The target is the BEACH-type PH domain of human protein FAN.

Target sequence: NISEKLHMECKAEMVTPLVTNPGHVCITDTNLYFQPLNGYPKPVVQITLQDVRRIYKRRHGLMPLGLEVFCTEDDLCSDIYLKFYEPQDRDDLYFYIA

Starting antibody Fv, with heavy (HC) and light (LC) chains each numbered sequentially: VH: QVQLQESGPGLVKPSETLSLTCTVSGFKDDNYDLHWVRQAPGKGLEWLGVIFDDGYTEYNTPFTSRLTISVDTSKNQFSLKLSSVTAADTAVYYCARTDFSTLEHWGQGTLVTVSS VL: EIVLTQSPDFQSVTPKEKVTITCRASQSVIIFLHWYQQKPDQSPKLLIKHASTLLSGIPSRFSGSGSGTDFTLTINSLEAEDAATYYCQQNVGYPYTFGQGTKLEIK

Here is the predicted structure of the unmutated complex.
Amino acid sequence: NISEKLHMECKAEMVTPLVTNPGHVCITDTNLYFQPLNGYPKPVVQITLQDVRRIYKRRHGLMPLGLEVFCTEDDLCSDIYLKFYEPQDRDDLYFYIA
Amino acid sequence: QVQLQESGPGLVKPSETLSLTCTVSGFKDDNYDLHWVRQAPGKGLEWLGVIFDDGYTEYNTPFTSRLTISVDTSKNQFSLKLSSVTAADTAVYYCARTDFSTLEHWGQGTLVTVSS
Amino acid sequence: EIVLTQSPDFQSVTPKEKVTITCRASQSVIIFLHWYQQKPDQSPKLLIKHASTLLSGIPSRFSGSGSGTDFTLTINSLEAEDAATYYCQQNVGYPYTFGQGTKLEIK
Repeated sequence: NISEKLHMECKAEMVTPLVTNPGHVCITDTNLYFQPLNGYPKPVVQITLQDVRRIYKRRHGLMPLGLEVFCTEDDLCSDIYLKFYEPQDRDDLYFYIA
Repeated sequence: QVQLQESGPGLVKPSETLSLTCTVSGFKDDNYDLHWVRQAPGKGLEWLGVIFDDGYTEYNTPFTSRLTISVDTSKNQFSLKLSSVTAADTAVYYCARTDFSTLEHWGQGTLVTVSS
Repeated sequence: EIVLTQSPDFQSVTPKEKVTITCRASQSVIIFLHWYQQKPDQSPKLLIKHASTLLSGIPSRFSGSGSGTDFTLTINSLEAEDAATYYCQQNVGYPYTFGQGTKLEIK
């Protein structure tokens, strides 16, 4: 019986060109999940960690709060930009994935 | 420690409006959400809806026409109003709150009986 | 709406035995399935979140497993205080839903 093991969870915002949606992040040994509070664009945004091509720490509004995750170039995985409320949450996620 | 306390009348007549208040204390600064869950005697748990501190709400589908959840952030008070009640609305009503995304904090519940 | 179906509805169990309760979702809830314990005249208490993460203060005899649509709560070596009703709950999306409950009694 194989279960995903939760490594951390935190609050964050998913940033798109048009909107910024607050929600919950959780990361397991196999996936990164984001659940927007209002369900947009979908109830769960999922990135399989094996599909992550590149990950960058970013400044957001001059603060070290951004994390940009790039997936493989196939159509099954979408890039995501997360803005965290606490720099430590961003850094912890970065080091876990990197 | 987050603490939640439901209050309101325990008896409501059919066709009238059930009205409850949940008072929250000992909470975190962010105050994101408050959920209402009910349980009819001898039955299971039924999620009614959620309100966030900015006023955004989601209601369970059968209740969208009868249920109003509201918040007064100056008093840390959340309210539930359920109109046009019947005996089927007799239940223990709980308020509950998430820590991150799961309902970790629950009030002790208050029984509301709908009876003529 | 995502329907959660628990099995069994009721079980009478001898102390020290292993108990398994299942929860099946009508569609995938991924890992967003949580387990609650409720004793008579008490509020529900969260035991396990995200299918398998045991909350602080919950005895290690409790465990959870599964993903997608099939989930299991296990109590290794049942204690008398574990007599309660157990509920699974999903929050993959709105509306949140609960299973119908599994009542455990001690023989």

All structures and effects on binding described here are computed predictions, not laboratory measurements.

## Variant 1: HC F100H

In the starting design, the initial reference, HC F100 in CDR-H3 packs against target E9 and C10. With histidine there, the variant is predicted to bind worse. The pose changes and HC H100 only grazes target L37, suggesting that a polar ring suits this patch poorly.

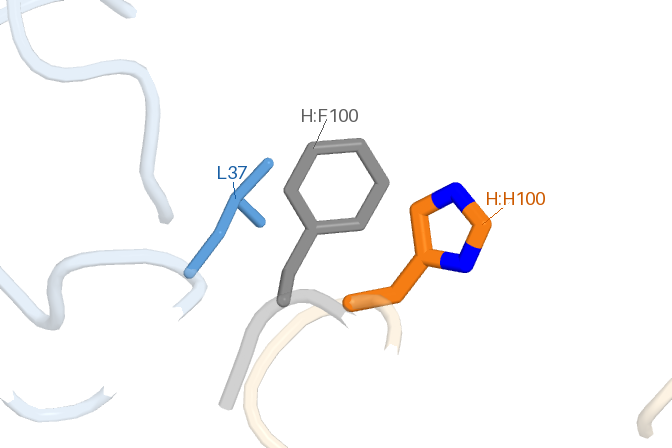
HC F100H near target L37, with the old binder overlaid on the new pose, the old side chain in gray, the new one in orange and target residues in blue. The close-ups each come from a single predicted structure, whose polar contacts are dashed; the description keeps to bonds found in a majority of the models.

## Variant 2: HC Y56S

Serine replaces HC Y56, a CDR-H2 residue resting on target N38. Predicted binding is about the same, so the reference stays. HC S56 makes no lasting contact, while HC N31 gains packing against target K11. The tyrosine contact seems either dispensable here or offset by that gain.

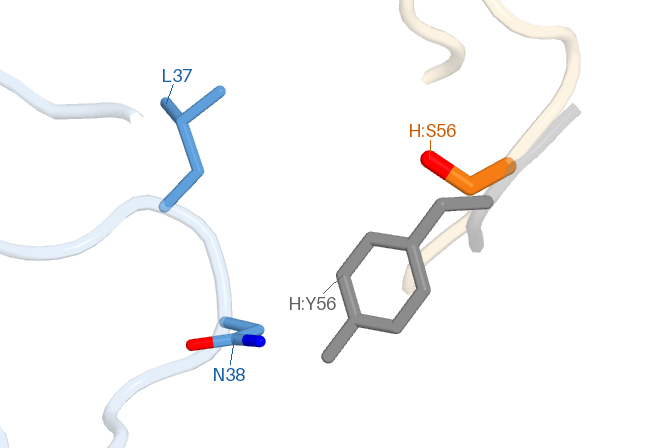
HC Y56S beside target L37 and N38.

## Variant 3: HC Y32Q, LC I31K, LC S52N

HC Y32 in CDR-H1 has no stable contact, LC I31 in CDR-L1 lies against target E4 and Y33, and LC S52 in CDR-L2 hydrogen-bonds to the target E4 backbone. The triple substitution is predicted to bind worse. In a changed pose, LC K31 reaches target L6 and forms a salt bridge with target E9, LC N52 disengages, and HC Q32 brushes target N38. The new charge may pull the binder out of place, but no substitution is isolated.

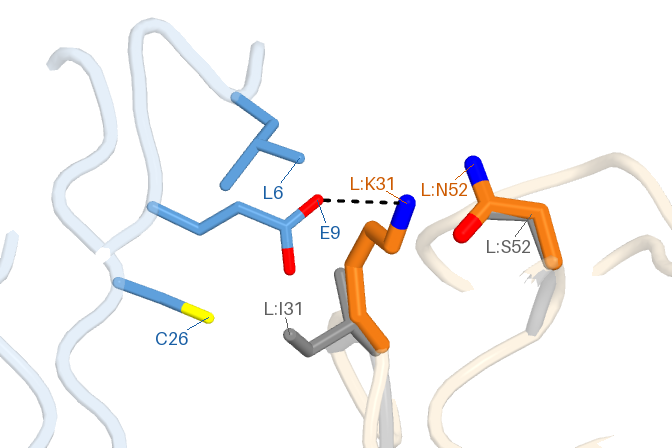
LC I31K and S52N with target L6, E9 and C26, the old binder overlaid on the new pose.

## Variant 4: LC F32V

LC F32 in CDR-L1, which sits against target Y33, Q35 and V44, becomes valine. This variant is predicted to bind far worse. No reliable pose emerges, so its contacts cannot be read. Valine is probably too small to cover the surface that the ring spans.

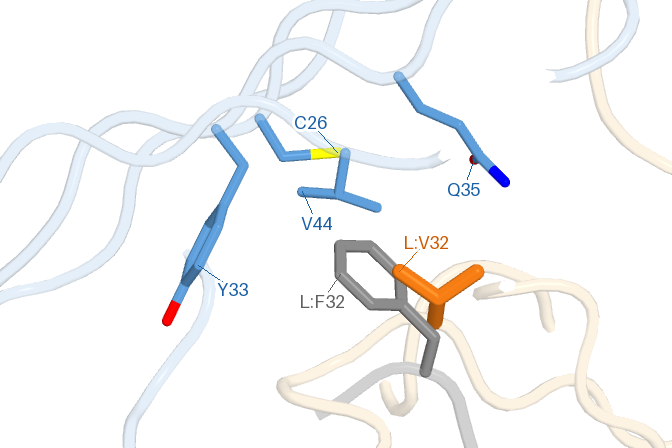
LC F32V with target C26, Y33, Q35 and V44.

## Variant 5: LC K49N

Framework residue LC K49 forms a salt bridge with target E9. With asparagine in its place, the design is predicted to bind worse. LC N49 holds no steady contact and the pose shifts, plausibly because a short, neutral amide cannot replace the charge pair.

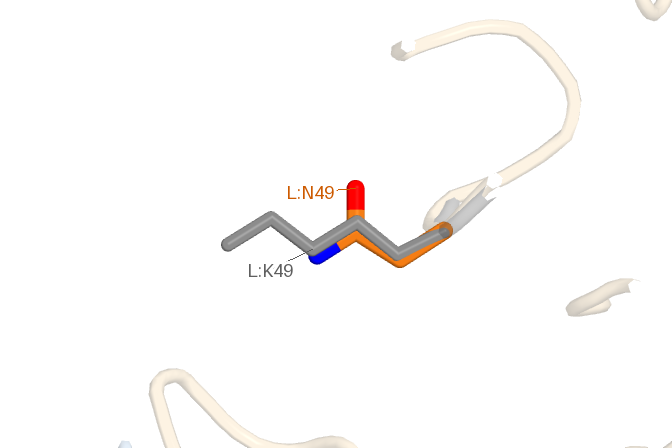
LC K49N, with the old binder overlaid on the new pose.

## Variant 6: LC N91Q

Glutamine lengthens LC N91 in CDR-L3, whose backbone hydrogen-bonds to target Q35. The result is predicted to bind worse. That bond survives and HC S101 gains one to target E9, but HC F100 loses its packing on target C10. The longer side chain may disturb the neighboring CDR-H3.

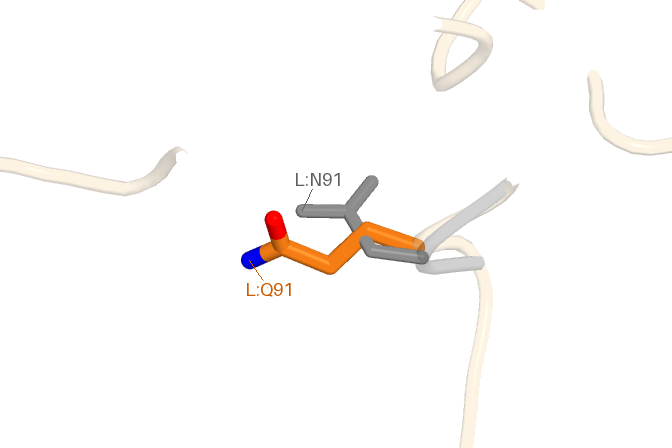
A close-up of LC N91Q.

## Variant 7: LC K49H

Histidine now replaces LC K49, the salt-bridge partner of target E9. The variant is predicted to bind worse. The pose changes and LC H49 finds no stable partner. Like asparagine, histidine is shorter than lysine and largely uncharged, which points to a need for reach, positive charge or both.

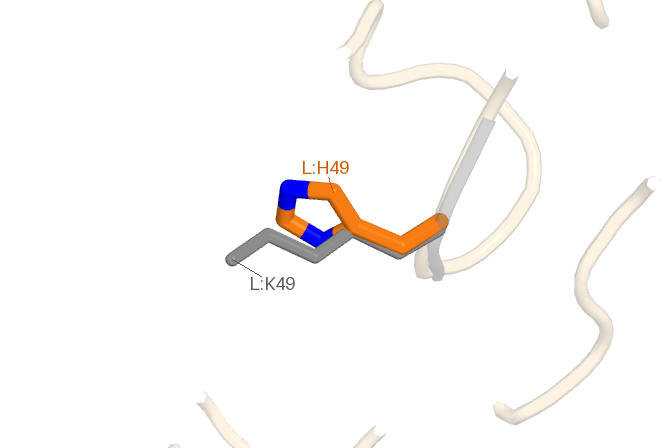
LC K49H, with the old binder superimposed on the new pose.

## Variant 8: HC F100W, HC S101D, LC K49H

In CDR-H3, HC F100 contacts target E9 and C10 and HC S101 contacts target H24, while LC K49 pairs with target E9. Substituting all three gives a design predicted to bind far worse, with no dependable pose. LC K49H is already unfavorable alone. A bulky tryptophan or a negative charge near target E9 may add to the loss, though their effects cannot be separated.

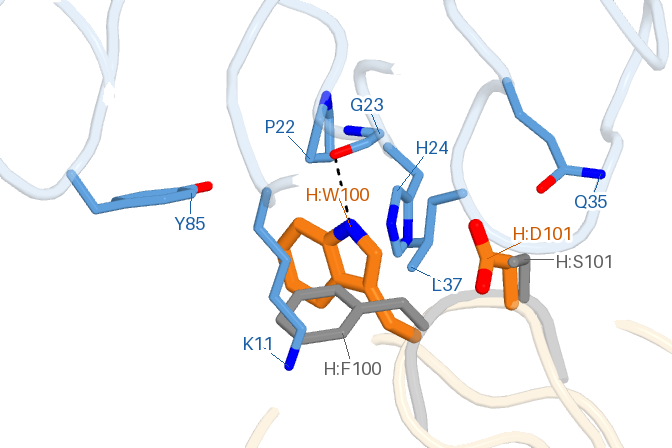
HC F100W and S101D with target residues including K11, H24, Q35 and L37, the old binder overlaid on the new pose.

## Variant 9: LC T53K

LC T53 in CDR-L2 rests against target L6 and becomes lysine. This design is predicted to bind far worse. LC K53 hardly reaches target L6, HC F100 loses target E9, and LC I30 loses target V44. New binder contacts with target N1, T28 and N38 apparently do not compensate. A long, charged side chain probably fits poorly beside the hydrophobic leucine.

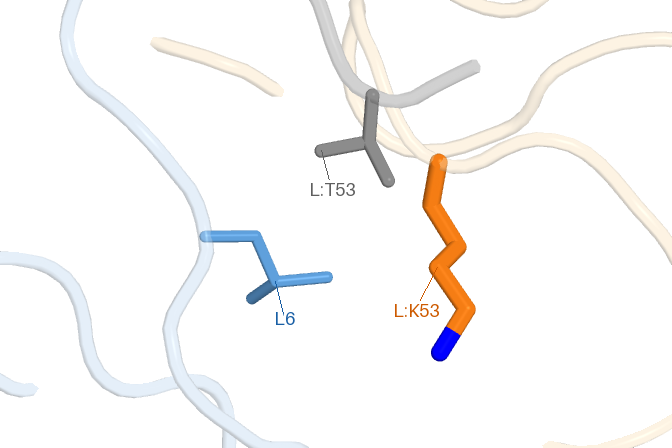
LC T53K next to target L6.

## Variant 10: HC F100L

Leucine replaces HC F100, the ring against target E9 and C10. The variant is predicted to bind better and becomes the reference. HC L100 keeps both contacts and adds target K11. Taken with the histidine result, this suggests that the site prefers a nonpolar side chain, with branched leucine fitting better than a flat ring.

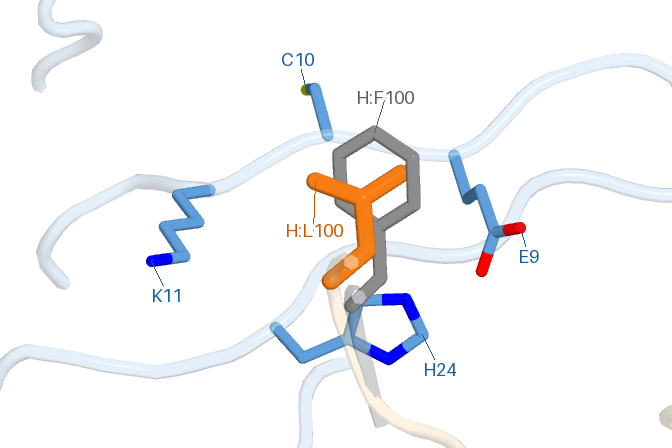
HC F100L with target E9, C10, K11 and H24.

## Variant 11: HC S101N

In the new reference, HC S101 both touches and hydrogen-bonds to target H24. The asparagine variant is predicted to bind about equally well and is not kept. HC N101 retains these contacts, adds a hydrogen bond to target Q35 and packs against target L37. CDR-H2 gains contacts at target N38 and G39, but HC F52 loses target L37 and the LC loses packing on target E4 and C26. Gains and losses may cancel.

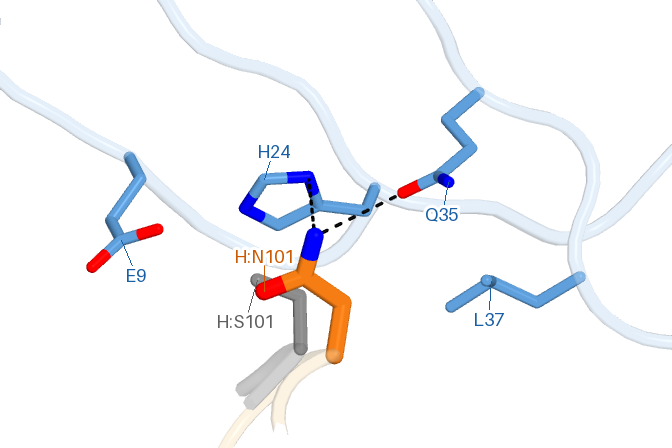
HC S101N with target E9, H24, Q35 and L37.

## Variant 12: HC F52L, HC S101G, LC V92I

HC F52 in CDR-H2 lies on target L37, HC S101 bonds to target H24, and LC V92 in CDR-L3 skims target Q35, P43 and V44. The combination is predicted to bind slightly better, and all three substitutions enter the reference. HC L52 covers target L37 and N38, and LC I92 settles against target V44. HC G101 only brushes target H24, and HC N31 loses a backbone hydrogen bond to target K11. Improved aliphatic packing may explain the gain, but no single substitution can take the credit.

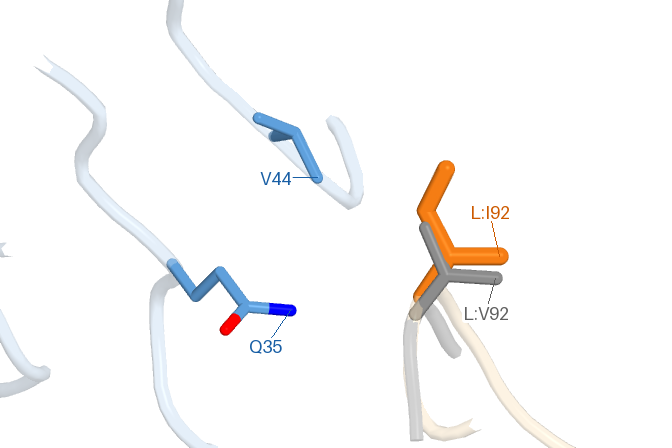
LC V92I beside target Q35 and V44.

## Variant 13: HC Y56D

Aspartate takes the place of HC Y56, which still lies against target N38. The design is predicted to bind worse. HC D56 has no lasting contact and HC L52 loses target L37, although contacts appear at target K11 and E4. Since serine is tolerated in the starting design, the cost may come from the charge, or from the ring mattering more beside HC L52.

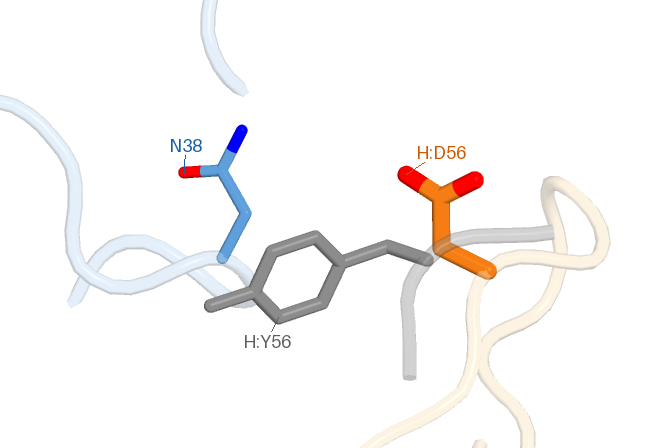
HC Y56D near target N38.

## Variant 14: LC F32I

LC F32, spanning target Y33, Q35 and V44, becomes isoleucine. The variant is predicted to bind far worse. LC I32 keeps target Q35 and V44 but misses Y33. HC L100 also loses target K11, which now sits near the like charge of HC R97. As with valine, hydrophobicity alone seems insufficient, and the ring's contact with target Y33 probably matters.

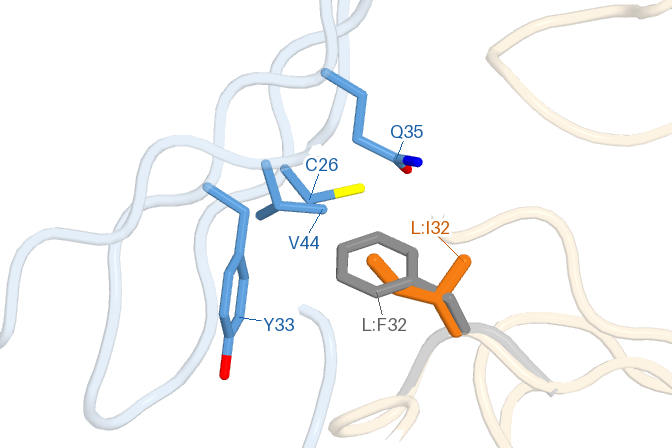
LC F32I with target C26, Y33, Q35 and V44.

## Variant 15: HC G101H

HC G101 makes only glancing contact with target H24. Histidine there leaves predicted binding essentially unchanged, and glycine stays. HC H101 packs against target H24 and Q35 and hydrogen-bonds to the latter. However, LC H50 loses target C26 and HC R97 approaches target K11, which may offset the added contacts.

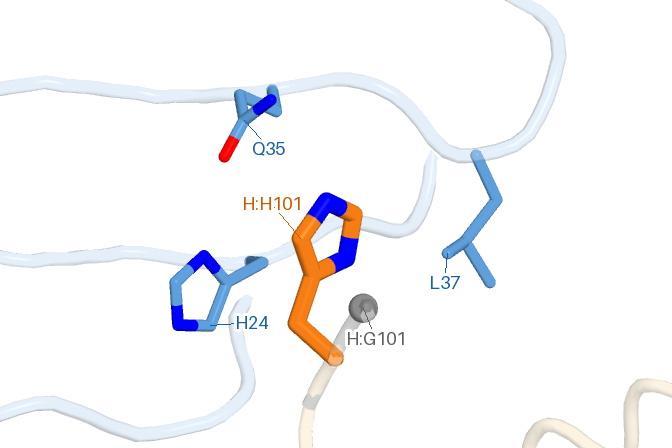
HC G101H with target H24, Q35 and L37.

## Variant 16: HC Y56S, HC T98A, LC I30L

HC Y56 touches target N38, HC T98 in CDR-H3 has no stable contact, and LC I30 in CDR-L1 touches target Y33. With all three substituted, the design is predicted to bind worse. LC L30 reaches target Y33 and V44, while HC S56 and A98 make no steady contact. Despite new bonds to target K11 and Y40, HC L52 loses target L37 and LC G66 loses its backbone bond to target S3. The L37 loss echoes HC Y56D and hints that the tyrosine supports HC L52, though the cause is not isolated.

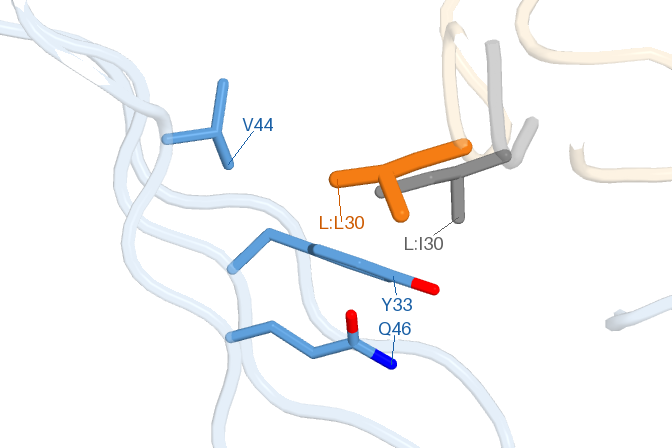
LC I30L with target Y33, V44 and Q46.

## Variant 17: LC N91T

Threonine replaces LC N91, whose backbone bonds to target Q35. The variant is predicted to bind much like the reference and is not adopted. The bond persists, and the HC gains contacts at target K11 and N38. A backbone interaction plausibly allows another compact side chain, whereas glutamine may be too long.

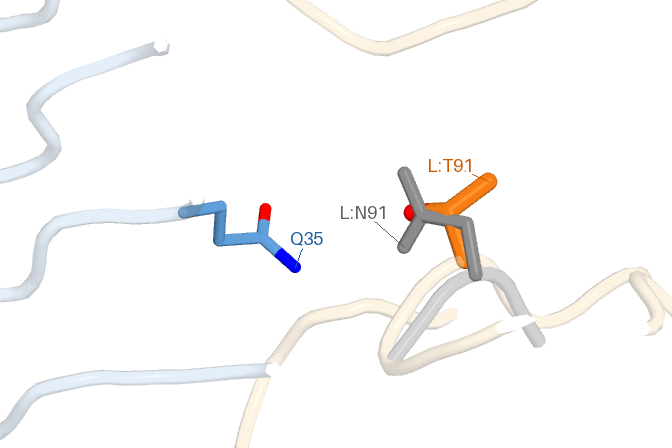
LC N91T beside target Q35.

## Variant 18: HC N31V, HC L100K, LC F32I

HC N31 in CDR-H1 touches target P22 and hydrogen-bonds to target Y85. HC L100 covers target E9, C10, K11 and H24, and LC F32 covers target Y33, Q35 and V44. The triple variant is predicted to bind far worse. HC V31 disengages as HC Y32 takes over its partners, HC K100 retains only target E9, and LC I32 again misses target Y33. LC F32I alone causes a large predicted loss, so the cost of the other two is unclear.

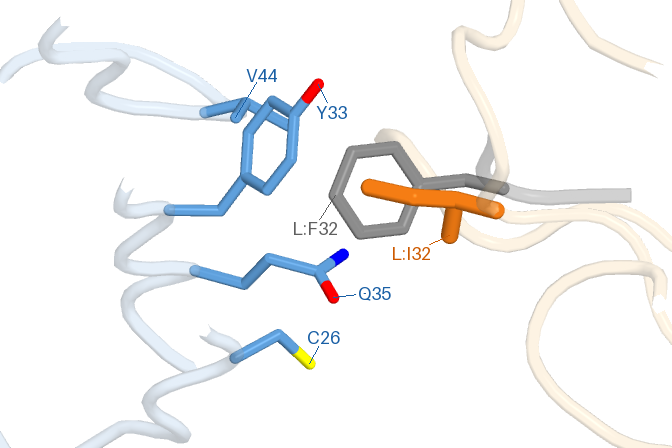
LC F32I near target C26, Y33, Q35 and V44.

## Variant 19: LC I30L

LC I30, lying against target Y33, becomes leucine with no accompanying substitution. This variant is predicted to bind slightly better and becomes the reference. LC L30 touches the same residue, so the contacts do not explain the gain. The result does suggest that the loss in variant 16 comes from one or both HC substitutions.

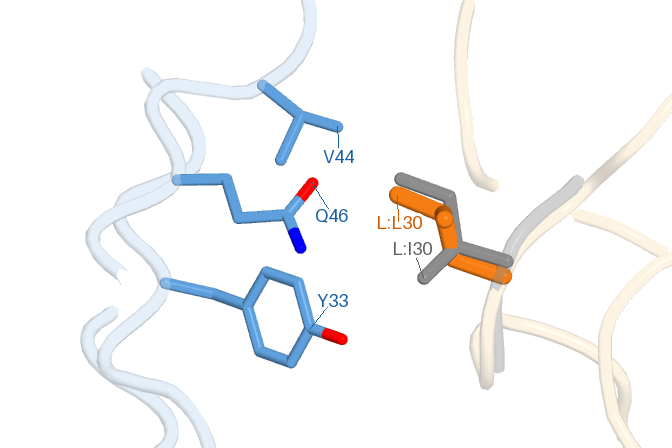
LC I30L beside target Y33, V44 and Q46.

## The resulting design and the target's preferences

Variant 19 is the best overall. It carries HC F52L, F100L and S101G with LC I30L and V92I, has a confidently modelled interface, and is predicted to bind far better than the starting design.

Final sequence: VH: QVQLQESGPGLVKPSETLSLTCTVSGFKDDNYDLHWVRQAPGKGLEWLGVILDDGYTEYNTPFTSRLTISVDTSKNQFSLKLSSVTAADTAVYYCARTDLGTLEHWGQGTLVTVSS VL: EIVLTQSPDFQSVTPKEKVTITCRASQSVLIFLHWYQQKPDQSPKLLIKHASTLLSGIPSRFSGSGSGTDFTLTINSLEAEDAATYYCQQNIGYPYTFGQGTKLEIK

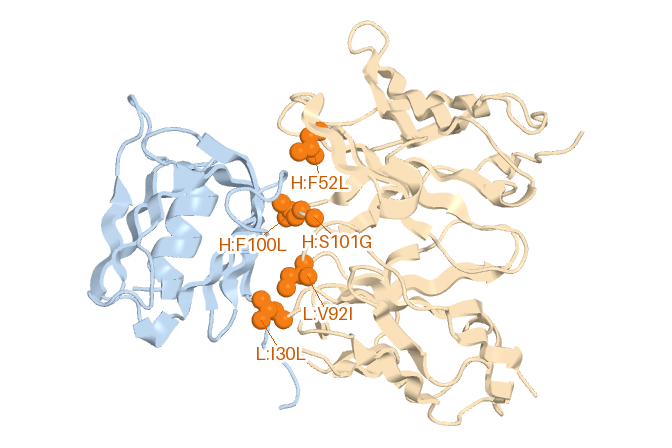
The whole final complex, with the target in pale blue, the binder in pale orange and the side chains that differ from the start as orange spheres.

The predictions favor an interface built on LC 32, LC 49, LC 53 and HC 100. They call for phenylalanine at LC 32 against target Y33, Q35 and V44, lysine at LC 49 to pair with target E9, and a compact threonine at LC 53 beside target L6. At HC 100, leucine does best among the residues tried, lying across target E9, C10, K11 and H24.

Around these positions, the predictions slightly favor leucine at LC 30 and, as a group, leucine at HC 52, glycine at HC 101 and isoleucine at LC 92. Keeping HC Y56 against target N38 looks prudent once HC L52 is present. HC 101 tolerates several neutral residues, although extra hydrogen bonds there bring no predicted gain. LC 91 binds through its backbone and accepts asparagine or threonine.

The predictions most strongly disfavor valine or isoleucine at LC 32 and lysine at LC 53. They also argue against removing the LC K49 salt bridge, and against histidine at HC 100, aspartate at HC 56 and glutamine at LC 91. Every variant that introduces a lysine or aspartate is predicted to bind worse, though several carry other substitutions too. Overall, the predictions favor refining nonpolar fit while preserving the existing aromatic contact and charge pair.